User: The target is an AlpA family phage regulatory protein from Bacillaceae.

Target sequence: MEKVYLSQTDIGKMTEKVGWGDQRKIAVLRARNQFPKHDVRIGSTKGWKKETIDKWFKEVVEKDLQKREKNDL

Starting antibody Fv, numbered sequentially along each chain: VH: EVQLVESGGGLVQPGGSLRLSCAASGYTFTRYYMNWVRQAPGKGLEWVGWIYPRNGETTYAADFKRRFTFSLDTSKSTAYLQMNSLRAEDTAVYYCAKPNRPRRLLGNRFDVWGQGTLVTVSS VL: DIQMTQSPSSLSASVGDRVTITCSASQDIDNLLNWYQQKPGKAPKVLIYFAMISESGVPSRFSGSGSGTDFTLTISSLQPEDFATYYCQQADSTPYTFGQGTKVEIK

Modelled complex:
């Protein structure tokens, strides 16, 4: 079974769809050491496992979105 | 408390018309798309379409585009579904449903539903 | 349009069983998938969103997994109140299509 790793751009497309921010926001978090460490590297390209990103999404993105939802009503 | 209350269902003959209402309360009506979802007896859920109360923008699932029309009365926080040229296959419970986030954002879930209103199309 | 295919259409199970329901999308929808539970005569209720996050108040025995095109709802130990029909629904693009449903019945 093929295992797919996510790039920063892939993750940013996901988060942009839901209104959290795009890959540029992720780049800022990475520069601040506030983003999960990559799981693989192919040359200069970094990749993350789905499981790593699911955890981060739940702990960071979803919590931020819930906060916005409470303010939007 | 966020609430949606559908009304206007009933028995109608084939070829007839019926207007359903969805009265919304407990939130800012103009911020959220209003969705319509139907369910034929013993069958699954089918998205009919949505209307954006802020500007009246609509999208319909293809099967409903010619016969169903969404409208609003923003002063009453109410959405309407006008159904024309009704057929037996339109027999269903019709729900309105609110997404959890405002504006056109993807990944929304329908977090509040009305109780549904039954439309029966029968000779 | 994105087609959502659930499997199985129905199943019979005993209290305490582990139940698995699958949902396949006709194209990649990332994690933009919802699971709903519906009991007779009631409106659907959200269980899981973003494929794997439980809605507030949903018992921990319900879990979701998957990404892309293949998704799973799992009930780790079926309870009497879990006999219902379950629907997946893609939230990636209009029309927001549902799977055909999976009816879970007591054996």

Reply: Every structure and binding outcome here is a model's prediction, not a measurement.

User: Round 1 makes heavy L106→A, light D30→S and light L32→A. All three old residues contact target K17, light D30 through a salt bridge. Would this variant improve on the start?

Reply: Yes, a predicted improvement, making it the best design so far. Heavy A106 keeps a backbone hydrogen bond to target K17, light S30 rests against that lysine, and light A32 loses steady contact. Heavy R101 gains a salt bridge to target E62. Smaller side chains may let the loops settle better.

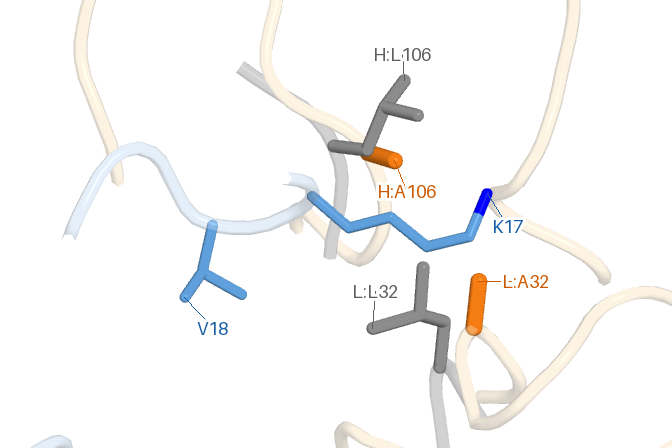
Heavy L106→A and light L32→A near target K17 and V18, with old side chains gray, new ones orange and target residues blue. The close-ups each come from a single predicted structure, whose polar contacts are dashed; only those that persist from model to model count as bonds in the text.

User: Round 2 tries heavy R101→Y, heavy L105→Q and light M52→Y. The arginine pairs with target E62 and E69, the leucine touches V18, and the methionine meets D54, F57 and K58. Does binding get worse or better?

Reply: Far worse, by prediction. No reliable pose emerges, though losing two salt bridges is a plausible cause.

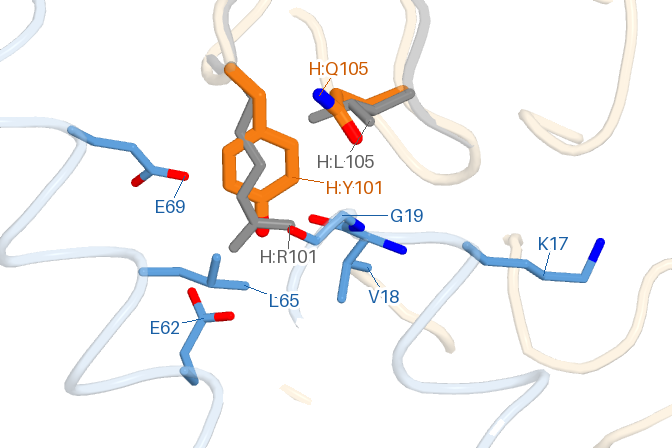
Heavy R101→Y and L105→Q overlaid on the earlier pose, near target V18, E62 and E69.

User: Round 3 makes heavy Y32→L, light Y49→N and light F50→Y. Their rings respectively contact target L73; E62 and Q66; and M14, V18 and F57. Is the hold reduced?

Reply: Yes, the predicted hold falls sharply. The variant cannot be placed confidently, perhaps because two contacting rings disappear together.

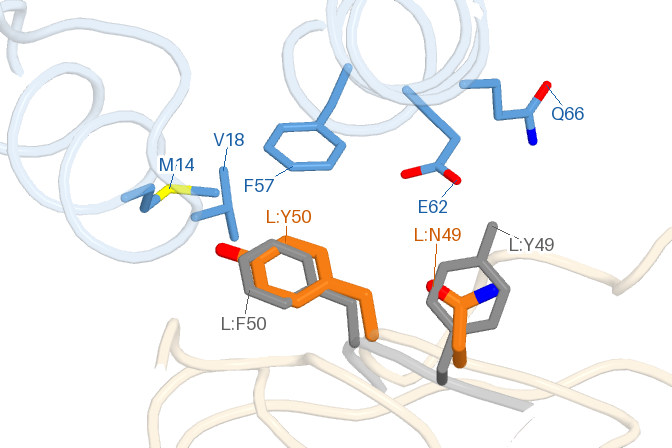
Light F50→Y and Y49→N near target M14, V18, F57, E62 and Q66.

User: Round 4 pairs heavy P102→I with heavy A106→P. The old proline touches target D72, and the alanine bonds to K17's backbone. Would switching to this variant help?

Reply: No, a large predicted setback. The pose shifts, heavy I102 meets target E69 and L73, and heavy P106 touches target K17 without the backbone bond. Proline's rigidity and missing amide hydrogen may contribute.

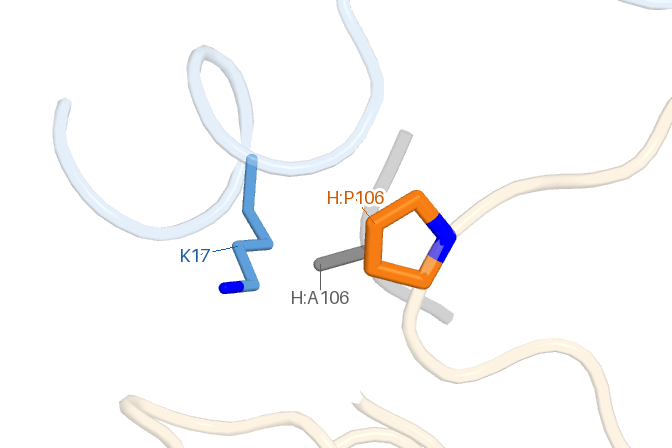
Heavy A106→P beside target K17.

User: Round 5 reverts two contacts with target K17, through heavy A106→L and light S30→D, and adds light M52→L at target D54, F57 and K58. Is binding better or worse?

Reply: Much worse in the model, with no dependable pose. The reversions may bring back crowding, but their effect cannot be separated from the methionine's loss.

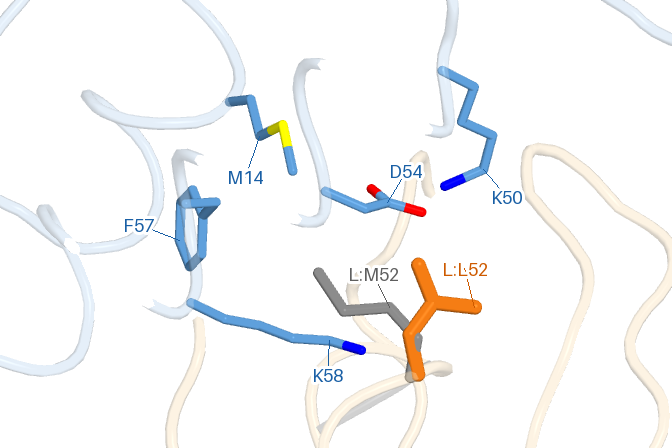
Light M52→L overlaid on the earlier pose, near target D54, F57 and K58.

User: Round 6 tries heavy Y27→F, heavy N100→L and light F50→Y. The first two graze target L73 and E69 respectively, while the phenylalanine covers M14, V18 and F57. Does the grip loosen?

Reply: Yes, the modelled grip is weaker. Heavy F27 still grazes target L73, heavy L100 leans on target E69, and light Y50 loses target M14. An added hydroxyl may suit that hydrophobic patch poorly.

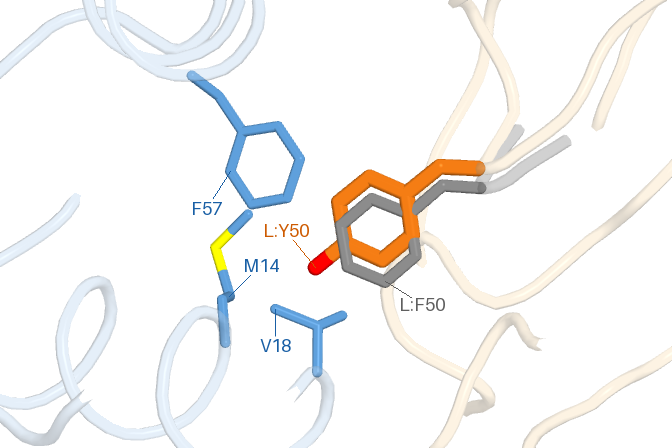
Light F50→Y against target M14, V18 and F57.

User: Round 7 makes heavy Y27→A, heavy N100→Y and light N31→E, at positions that only brush target L73, E69, and M14 with K50, respectively. Would this beat the best design so far?

Reply: No, a major computed setback. There is no trustworthy pose, and such faint original contacts do not explain the loss.

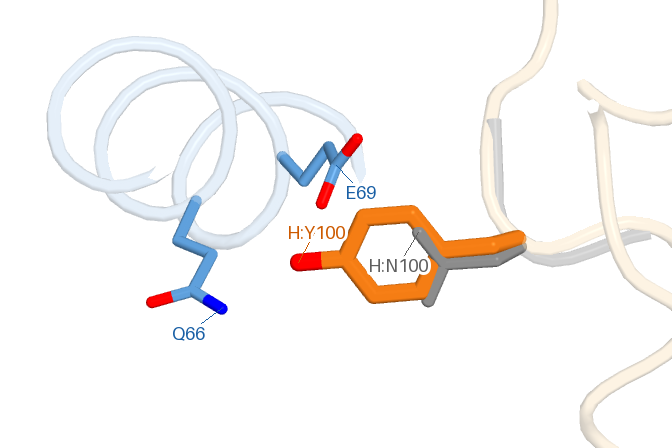
Heavy N100→Y overlaid on the earlier pose, near target Q66 and E69.

User: Round 8 brings heavy T28→A, heavy N100→M and light F50→L. The threonine bonds to target L73's backbone, the asparagine skims E69, and the ring covers M14, V18 and F57. Which way does binding move?

Reply: It is predicted to get far worse. Heavy M100 presses against target E69, but heavy A28 and Y32 let go of target L73, and light L50 misses target M14. Both ends of the interface probably suffer.

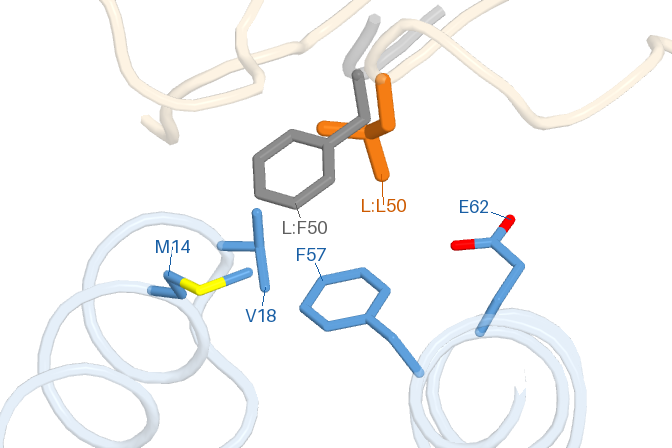
Light F50→L near target M14, V18, F57 and E62.

User: Round 9 makes light S30→N and light D92→K. The serine touches target K17, and the aspartate forms a salt bridge with it. Do these mutations weaken the hold?

Reply: Yes, the expected hold is greatly reduced, and the pose is uncertain. A lysine facing target K17 likely turns attraction into repulsion.

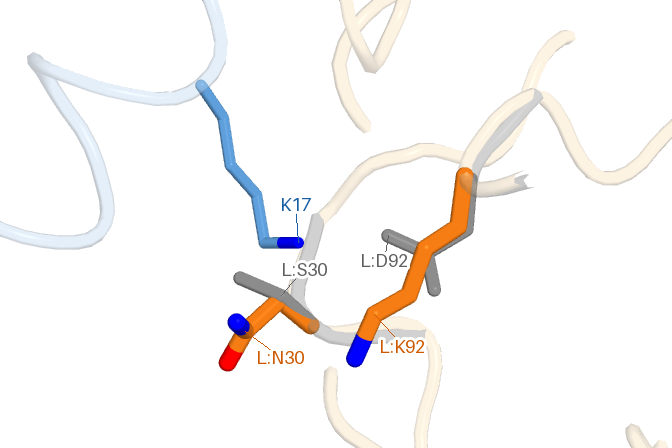
Light S30→N and D92→K overlaid on the earlier pose, beside target K17.

User: Round 10 combines light S30→N, F50→I and M52→Q. Together, the old residues touch target M14, K17, V18, D54, F57 and K58. Would adopting it be an improvement?

Reply: No, a severe predicted setback, without a convincing pose. Removing the ring and making its neighbour polar may leave the hydrophobic patch poorly covered.

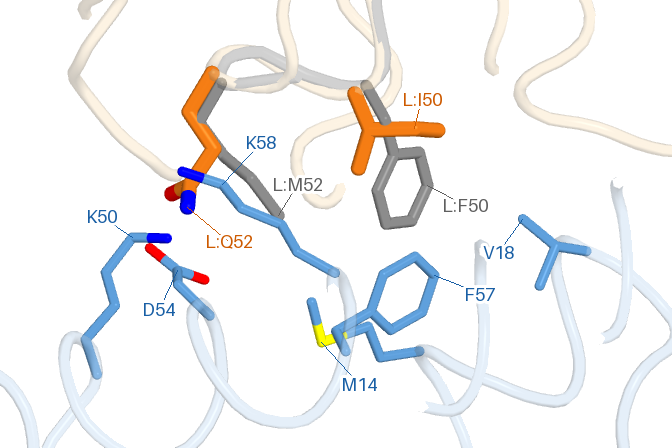
Light M52→Q and F50→I overlaid on the earlier pose, near target M14, V18, D54 and F57.

User: Round 11 tries heavy A106→V and light Y49→H. The alanine bonds to target K17's backbone, and the tyrosine to E62 and Q66. Does binding worsen or improve?

Reply: It improves in the model, and this becomes the best design so far. Heavy V106 touches target K17 without the backbone bond, and light H49 bonds only to target E62. New packing of heavy V2 on target L73 and heavy N100 on target E69 may compensate, but the contacts do not clearly explain the gain.

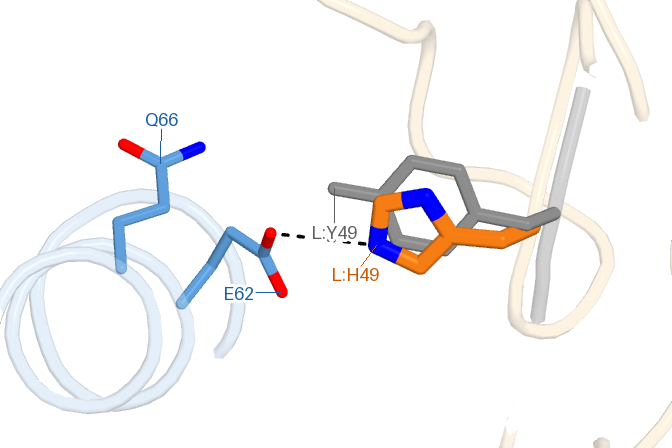
Light Y49→H near target E62 and Q66.

User: Round 12 makes heavy Y27→F, R101→E and G107→S. The tyrosine touches target L73, the arginine lies against E69 near R68, and the glycine grazes K17 and V18. Does the hold suffer?

Reply: Yes, the computed hold drops steeply. Heavy F27 only brushes target L73, heavy S107 skims target K17, and heavy R104 loses its bond to that lysine's backbone. Heavy E101 sits by target E69 and D72, where repulsion is likely.

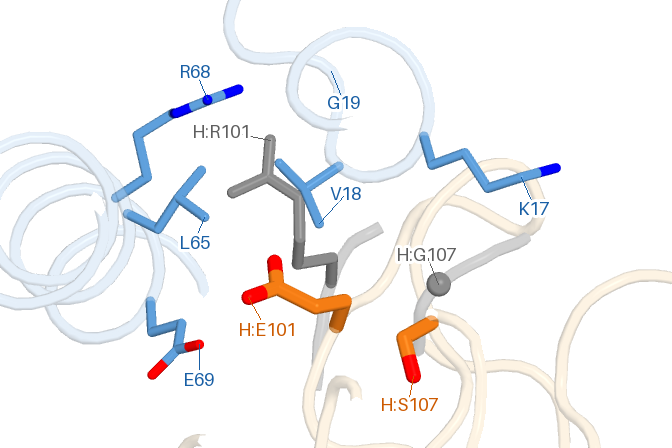
Heavy R101→E and G107→S near target K17, V18, R68 and E69.

User: Round 13 pairs heavy N100→R with light D92→R, replacing a hydrogen-bond partner of target E69 and a salt-bridge partner of K17. Would this be a step forward?

Reply: No, a long step back by prediction. No pose is reliable, though a positive charge facing target K17 is again a suspect.

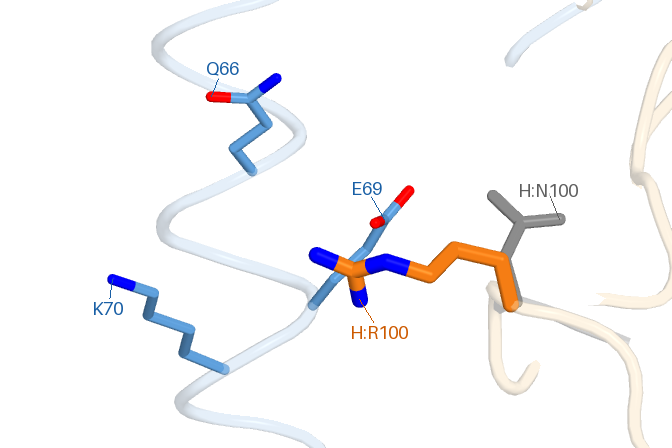
Heavy N100→R overlaid on the earlier pose, near target Q66, E69 and K70.

User: Round 14 makes heavy L105→K, heavy R109→M and light H49→Y. The leucine has no steady contact, the arginine pairs with target E69, and the histidine bonds to E62. Is binding worse or better?

Reply: Better, the model predicts, so this is now the best design so far. Light Y49 again bonds to target E62 and Q66, and heavy R101 regains a salt bridge to target E62. Neither new heavy residue touches the target steadily. The restored polar network may explain the gain, though no mutation is tested alone.

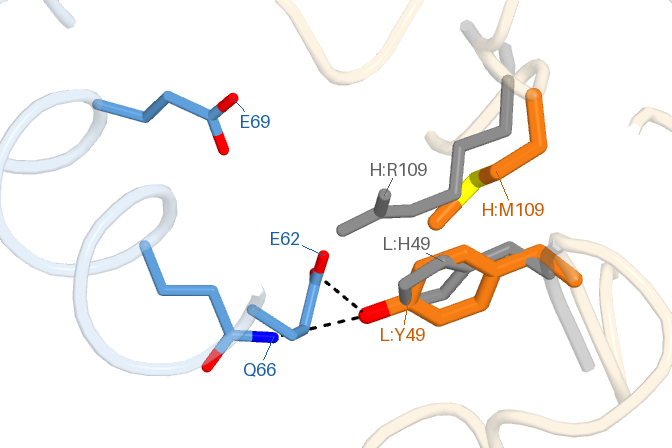
Light H49→Y and heavy R109→M near target E62, Q66 and E69.

User: Round 15 tries heavy R104→K, light Y49→W and light D92→G. The arginine bonds to the backbone of target E16 and K17, the tyrosine to E62 and Q66, and the aspartate pairs with K17. Is the grip reduced?

Reply: Yes, the predicted grip is far weaker, with no settled pose. Each replacement plausibly removes polar contacts.

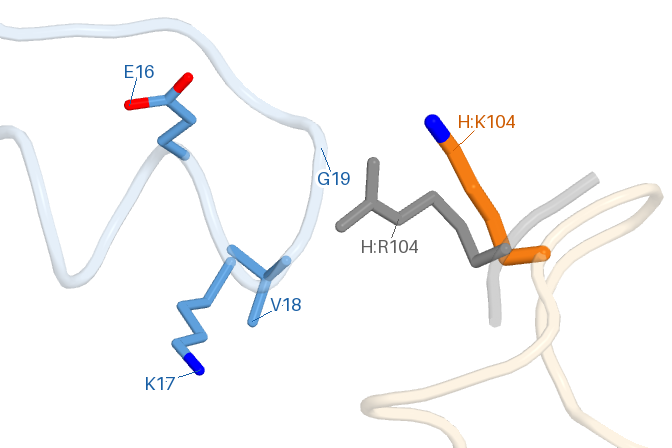
Heavy R104→K near target E16, K17, V18 and G19.

User: Round 16 makes heavy Y32→N, heavy P102→V and light S30→L. The tyrosine touches target L73, the proline meets E69 and D72, and the serine now lacks a steady partner. Would swapping to this variant help?

Reply: No, a large modelled setback. The pose shifts, with light L30 reaching target K13 and heavy V102 keeping target D72. Heavy V2, Y27, T28 and N32 all lose contacts with target L73, which probably outweighs the gains.

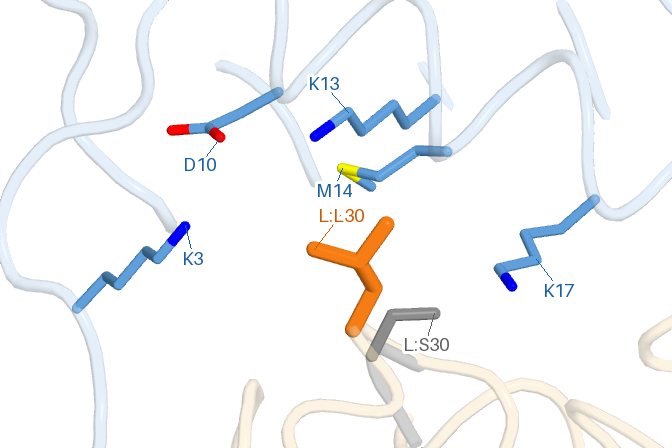
Light S30→L near target D10, K13, M14 and K17.

User: Round 17 tries heavy R31→L, heavy P102→R and light D92→E. The old arginine pairs with target D72, the proline touches E69 and D72, and the aspartate pairs with K17. Does binding get better or worse?

Reply: Worse, by prediction. Heavy R102 forms salt bridges with target E69 and D72, and light E92 keeps the one with target K17. However, heavy L31 scarcely reaches target D72, and heavy V2 and T28 lose contacts with target L73. The new bridges apparently cannot repay those losses.

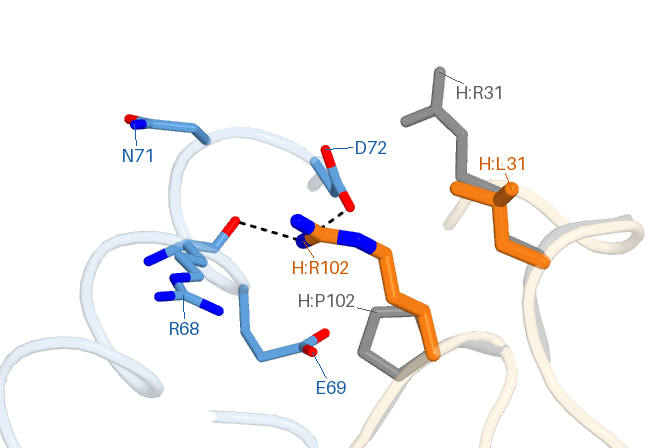
Heavy P102→R and R31→L near target R68, E69, N71 and D72.

User: Which design is best overall?

Reply: The round 14 design, predicted to bind far better than the start, with a confidently modelled interface. It carries heavy L105→K, L106→V and R109→M, plus light D30→S and L32→A.

Final sequence: VH: EVQLVESGGGLVQPGGSLRLSCAASGYTFTRYYMNWVRQAPGKGLEWVGWIYPRNGETTYAADFKRRFTFSLDTSKSTAYLQMNSLRAEDTAVYYCAKPNRPRRKVGNMFDVWGQGTLVTVSS VL: DIQMTQSPSSLSASVGDRVTITCSASQDISNALNWYQQKPGKAPKVLIYFAMISESGVPSRFSGSGSGTDFTLTISSLQPEDFATYYCQQADSTPYTFGQGTKVEIK

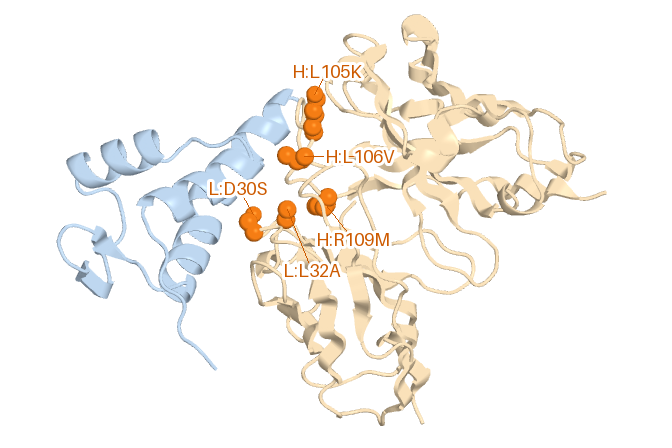
The final complex, with the target pale blue, the binder pale orange and side chains that differ from the start as orange spheres.

User: What does this target want from a binder?

Reply: The predictions favor hydrophobic cover for target M14, V18 and F57, supplied by light F50 with light M52 and I53 alongside. Around target K17, they favor an acid at light 92, heavy R104 bonding to the backbone, and compact residues at light 30, light 32 and heavy 106.

Along target E62, Q66 and E69, they favor the hydrogen-bonding ring of light Y49 and the positive charge of heavy R101. Target D72 is held by heavy R31, P102 and R103, and target L73 by heavy V2, Y27 and Y32, with a hydrogen bond from heavy T28.

Because the mutations come in groups, these preferences are inferences. The predictions argue against a positive charge at light 92, an acid at heavy 101, proline at heavy 106, replacing light F50 or heavy P102, and giving up target L73 for contacts elsewhere.